Researcher: The target is a YfaZ family outer membrane protein from Shewanella: MRSASTLVSLLSASALLAGAANAAEFELGLNDDVVSTQVTGQLMQGLNGSAGYIYSEPEGHLAQVGLALTHDAGAHHLQFGGKLTHVWADDRPNGTVLSVGGKYQLNLGSNLYWQNTAYYTPSVLAFGDMEGHYELGSGVGYDLTPQMGFYAGYRYIRFEYEHARNETFDTGFYLGVKARF

The starting design is a 66-residue minibinder: DEEEIENFIDFIAITIFYIFLLSIPEVVKKGGGKELSEELLYIANEIFIALFKKYLKKKEEREEKN

Backbone model:
């Protein structure tokens, strides 16, 4: 029930972001324990917005919103900015973190690309009982058409707490689909 | 030492985030949103002040523990 309401709210926010953006990308990612969704859209030239939601059966839920500056140079695509993440953890306190980082994508030709993500939260940017957070990812995608693609990657998402055991929210490989419009 | 490294990382992080926040008004202004750009600049400065106060509090707490 609360998961369904949160999902509806995230889908609504993602639809508003996609509706306001000139170009949008939706991603659905899956592995054994985790379902993730994300929408990224260009708000204006050089500035992207994003919204995302991750459900982990053992660890709980998180929702994210972000803003990033973009720079493209040939096959290189860079994003740098901030991301606000709120976690509804199953066996730990809820909390909010503000991360700094971004993404790097290298287009490899033949509709292939290599994408990397890194975001970091030191304790000054963590709120509540949280003391830190980092998100790392790397993977390869293949675009079947300009509008539809597949992605395989590795993701590591960790939260650190002051008065509770640290939590690895996700670690491992996942597969995803991307839709662009 | 570890305390000094933690203080340094915290300071660098809020500085980098502030630089990012200051870039957003410039992008908005180039897109023709001068009034929104000015509001975002004010918000960016208020956010930085709040984060810097939090940084100073955490730095003081670390020094008291050692």
């Amino acid at each position: 029930m609360r998961s369904a309401s949160t999902l509806v709210s995230l889908l609504s926010a993602s639809a508003l972001l996609a509706g306001a953006a000139n170009a949008a990308e939706f991603e659905l990612g899956l592995n054994d324990d985790v379902v993730s969704t994300q929408v990224t859209g260009q708000l204006m030239q050089g500035l992207n917005g994003s919204a995302g939601y991750i459900y982990s059966e053992p660890e709980g839920h998180l929702a994210q919103v972000g803003l990033a500056l973009t720079h493209d140079a040939g096959a290189h695509h860079l994003q740098f900015g901030g991301k606000l993440t709120h976690v509804w953890a199953d066996d730990r306190p809820n909390g909010t973190v503000l991360s700094v980082g971004g993404k790097y994508q290298l287009n490899l030709g033949s509709n292939l690309y290599w994408q990397n993500t890194a975001y970091y939260t030191p304790s000054v940017l963590a709120f509540g009982d949280m003391e830190g957070h980092y998100e790392l990812g790397s993977g390869v995608g293949y675009d079947l058409t300009p509008q539809m693609g597949f992605y395989a990657g590795y993701r590591y998402i960790r939260f650190e707490y002051e008065h509770a055991r640290n939590e690895t929210f996700d670690t491992g490989f996942y597969l995803g689909v991307k839709a662009r419009f | 030492d570890e305390e000094e490294i933690e203080n340094f990382i915290d300071f660098i992080a809020i500085t980098i985030f502030y630089i990012f926040l200051l870039s957003i008004p410039e992008v908005v202004k180039k897109g023709g949103g001068k009034e929104l750009s000015e509001e975002l600049l004010y918000i960016a400065n208020e956010i930085f002040i709040a984060l810097f106060k939090k940084y100073l509090k955490k730095k003081e707490e670390r020094e008291e523990k050692n």

Modeller: All structures and binding outcomes discussed here are computed predictions, not measurements.

Researcher: What do Y55W and K58D do in the binder's second helix?

Modeller: Predicted affinity decreases sharply. K58 rests against the target's loop residues S123 and V124, while Y55 only grazes V124. The larger ring or reversed charge could disturb this region, but the variant has no reliable pose to show how.

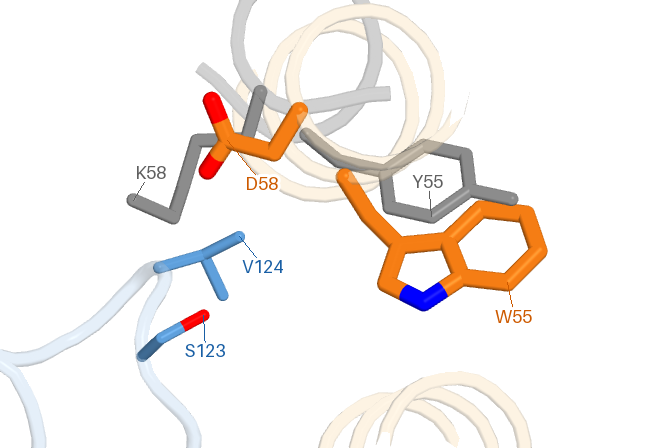
Y55W and K58D beside target S123 and V124, with old side chains gray, new ones orange and target residues blue. Dashes in these pictures mark polar contacts in a single prediction; only those that persist from model to model count as bonds in the text.

Researcher: Back on the starting design, what about A13K with Y55H?

Modeller: That variant is predicted to bind far more weakly and cannot be placed with confidence. A13, in the first helix, sits against target P122. A long, charged lysine may not fit there, though Y55H could contribute.

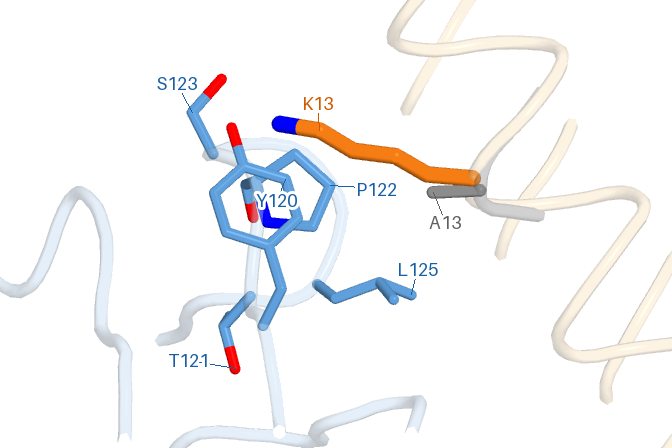
A13K laid onto the earlier design's pose, near target Y120, P122 and L125.

Researcher: And V27T with Y42E?

Modeller: A large predicted loss, with no dependable pose. V27 in the first helix touches target M44, while Y42 in the second has no stable partner. Threonine keeps valine's shape but adds a hydroxyl, which may suit methionine poorly. Its effect cannot be separated from that of Y42E.

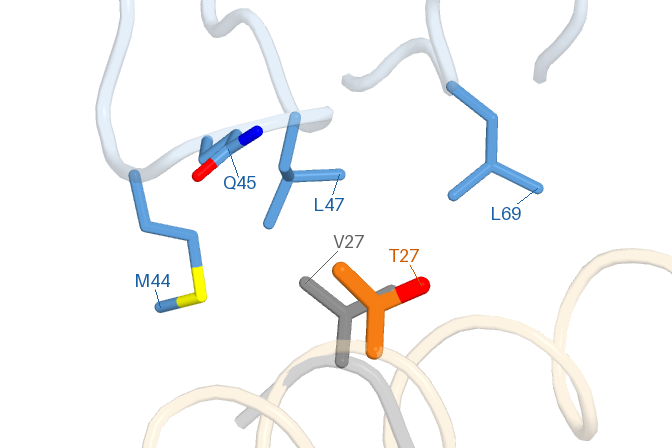
V27T near target M44, L47 and L69.

Researcher: How do F17H and K54R fare?

Modeller: They come out behind in the prediction. H17 still meets L98 and V100 on a target strand. R54, like lysine, hydrogen-bonds to the backbone of target V124 and A126 and lies against V124 and F127. The contacts don't explain the loss, although polar histidine may match that greasy strand less well than phenylalanine.

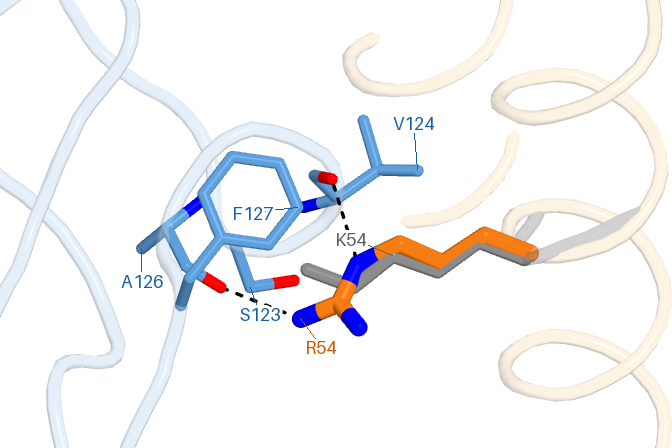
K54R beside target V124, A126 and F127.

Researcher: What about I24V with K65R?

Modeller: Predicted affinity increases, and this variant becomes the baseline. In the first helix, I24 touches target L47, whereas the smaller valine meets both L47 and L67, suggesting a better fit between the leucines. Binder position 65, in a loop, has no lasting contact either way, but neither change is tested alone.

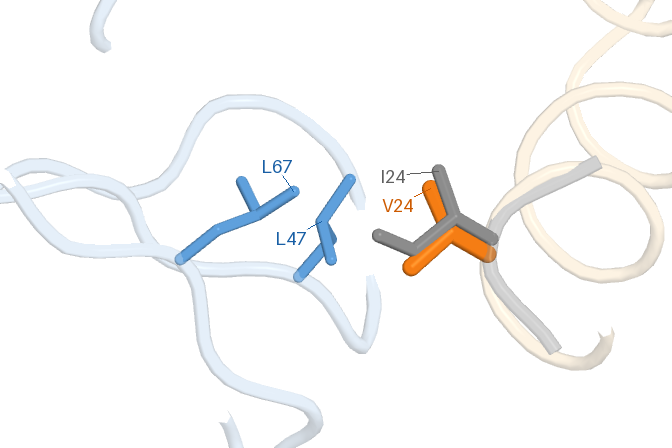
I24V beside target L47 and L67.

Researcher: On that baseline, what do D10Q and F20H do?

Modeller: They bring a large predicted loss and leave the pose uncertain. D10 hydrogen-bonds to target S123 and the backbone of V124, while F20 covers target L67, A68, L69, F80 and G81. These first-helix changes may weaken a polar anchor, a broad hydrophobic contact, or both.

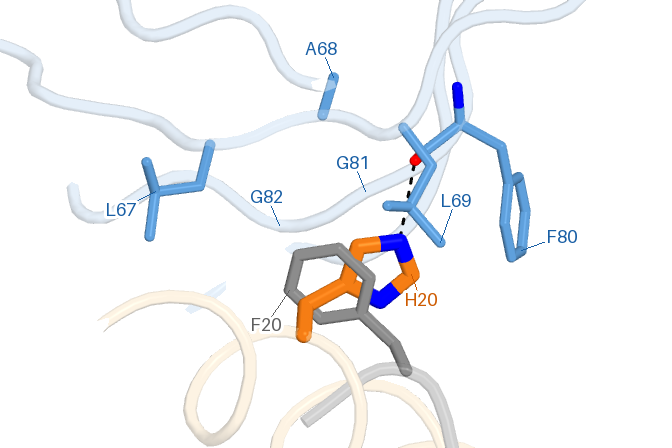
F20H among target L67, A68, L69, F80 and G81.

Researcher: And D10E with K58E?

Modeller: The pair falls far behind in the prediction. E10 keeps aspartate's contacts and adds a hydrogen bond to the backbone of target S123, as does binder K54. E58 gains bonds to target S123 and V124. These contacts don't account for the loss; two acids crowding one loop might be responsible.

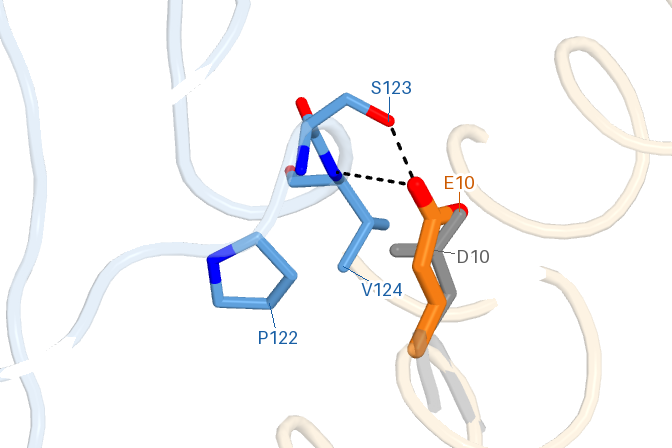
D10E beside target P122, S123 and V124.

Researcher: What happens with I9L and F17T in the first helix?

Modeller: Predicted affinity decreases steeply, and no trustworthy pose emerges. I9 touches target P122, and F17 lies across target L98 and V100. Small, polar threonine probably cannot replace that hydrophobic ring, consistent with the histidine variant, although I9L may also matter.

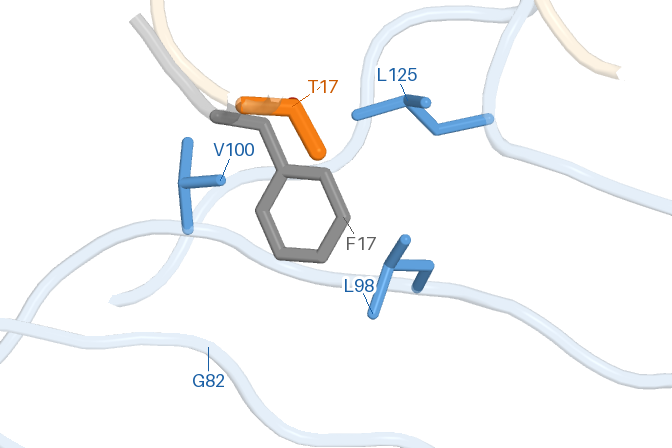
F17T near target L98, V100 and L125.

Researcher: How about S23D with K54R?

Modeller: This variant is predicted to bind more tightly, so both changes join the baseline. S23 only brushes target L69, whereas aspartate settles against it. R54 keeps lysine's loop contacts, and binder D10 gains a hydrogen bond to the backbone of target S123. Since K54R appears in both a gain and a loss, F17H looks the likelier cause of that earlier loss.

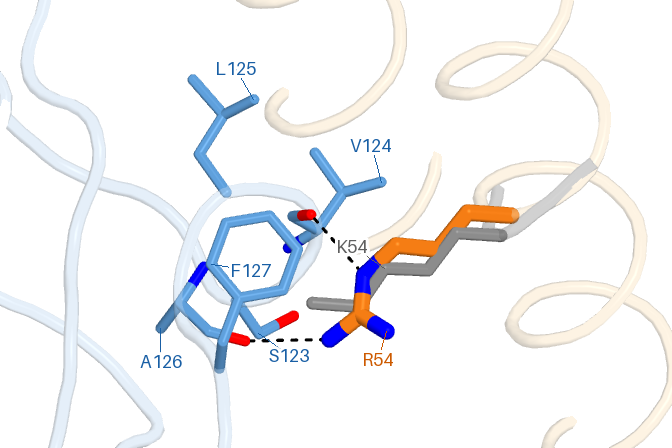
K54R alongside target S123, V124, A126 and F127.

Researcher: From there, what do V28N and R54Y give?

Modeller: A large predicted loss, without a credible pose. V28 touches target M44, a poor partner for polar asparagine. Tyrosine is also unlikely to reproduce R54's hydrogen bonds to the target backbone. Either change could be responsible.

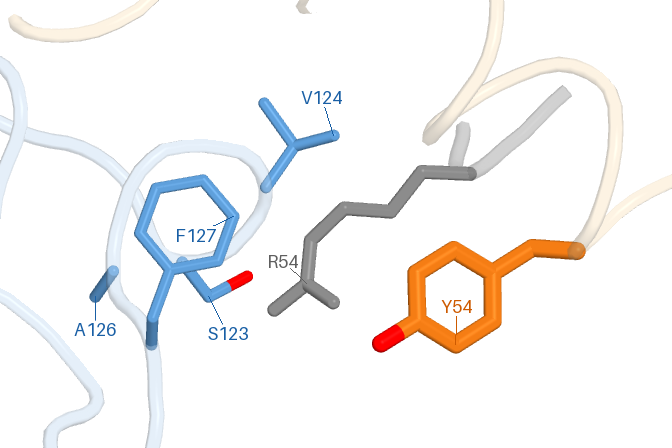
R54Y laid onto the earlier design's pose, near target V124, A126 and F127.

Researcher: And D23Y with V27A?

Modeller: The variant is predicted to bind much more weakly, and its placement is unclear. Both baseline residues touch target L69, and V27 also reaches M44. Tyrosine may crowd this patch, while alanine may leave a gap.

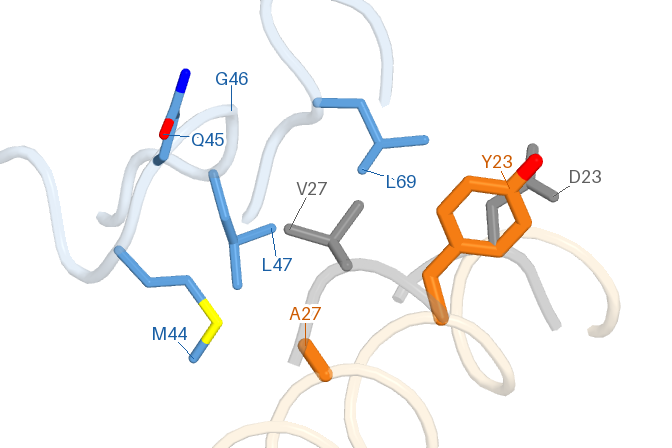
D23Y and V27A near target M44, L47 and L69.

Researcher: What about I9L with V28L?

Modeller: They come out far behind in the prediction. I9 rests on target Y120 and P122, which leucine only skims, while L28 keeps valine's contact with target M44. Both changes preserve hydrophobicity, so shape may matter, but the contacts reveal little.

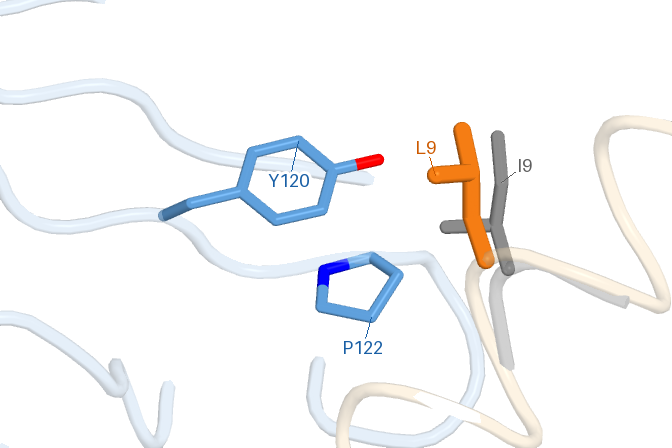
I9L beside target Y120 and P122.

Researcher: And I9K with R62Q?

Modeller: Predicted affinity is essentially unchanged, and the baseline stays. K9 only skims target Y120 and P122, and Q62 loses arginine's hydrogen bond to target S123. New contacts may compensate: binder E6 and K58 bond to S123, and binder I16 meets target V100. Looser packing at position 9 thus seems tolerable, casting suspicion on V28L in the previous variant.

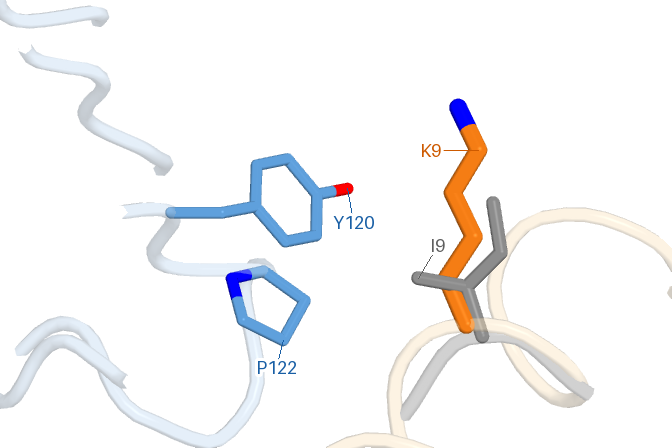
I9K beside target Y120 and P122.

Researcher: How does F17Y with R54G compare?

Modeller: Predicted affinity decreases greatly, with no reliable pose. Tyrosine adds a polar hydroxyl where F17 meets the target's hydrophobic L98 and V100. Glycine removes the side chain that hydrogen-bonds to the backbone of target V124 and A126, and may also loosen the binder's second helix. Either change could explain the loss.

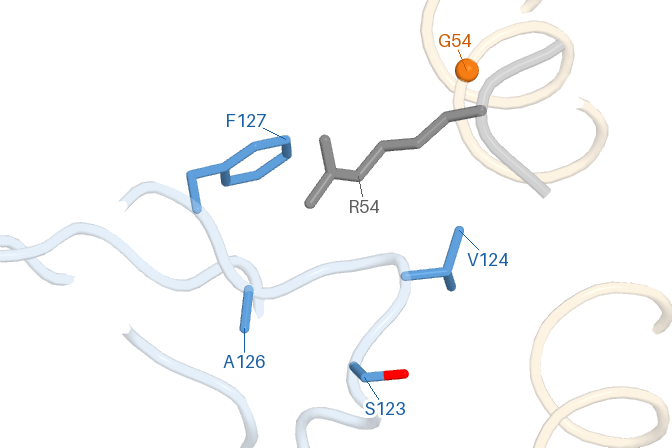
R54G laid onto the earlier design's pose, near target S123, V124, A126 and F127.

Researcher: What do E3N and P25A do?

Modeller: They give a predicted gain, and both are kept. Neither first-helix position contacts the target steadily, before or after, but binder V24 now also reaches target L69. Replacing proline may let the helix form more regularly and seat its neighbour better, though E3N could contribute.

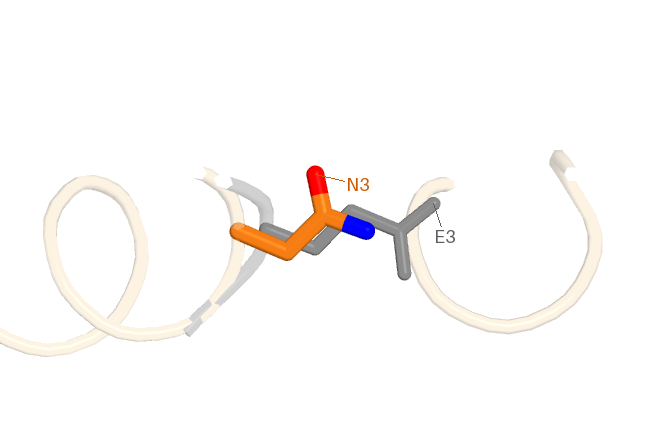
E3N, with no target residue close enough to be drawn.

Researcher: Which design is best overall?

Modeller: The one carrying E3N, S23D, I24V, P25A, K54R and K65R, which comes out far ahead of the start in the prediction: DENEIENFIDFIAITIFYIFLLDVAEVVKKGGGKELSEELLYIANEIFIALFKRYLKKKEEREERN

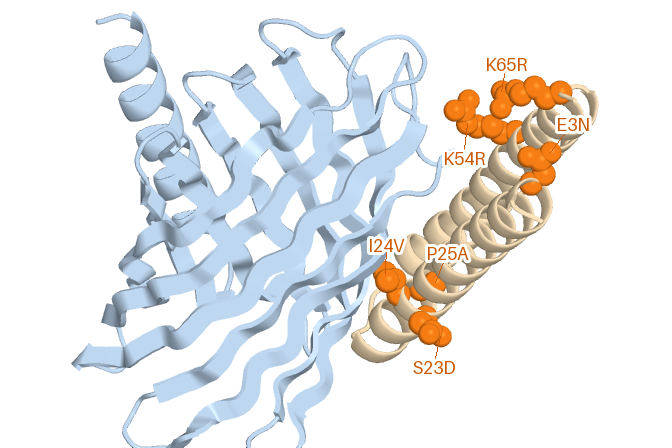
The final complex, with the target pale blue, the binder pale orange and side chains that differ from the start as orange spheres.

Researcher: What does this target want from a binder?

Modeller: The predictions favor a hydrophobic helix face against the target's strands: phenylalanine at binder position 17 for L98 and V100, another at 20 for the patch around L67, L69 and F80, and compact valines at 24, 27 and 28 across M44, L47, L67 and L69. Binder I16 and D23 add packing, and alanine at 25 may serve better than proline.

At the target's loop from P122 to F127, they favor a small residue at binder position 13, with aspartate at 10 and arginine or lysine at 54 for hydrogen bonds. Binder I9, I14, L51, K58 and R62 support this region, with positions 9 and 62 appearing more forgiving.

They disfavor polar replacements at binder positions 17, 20, 27 and 28, acids at 58, and loss of the basic side chain at 54, although paired changes make each of these an inference.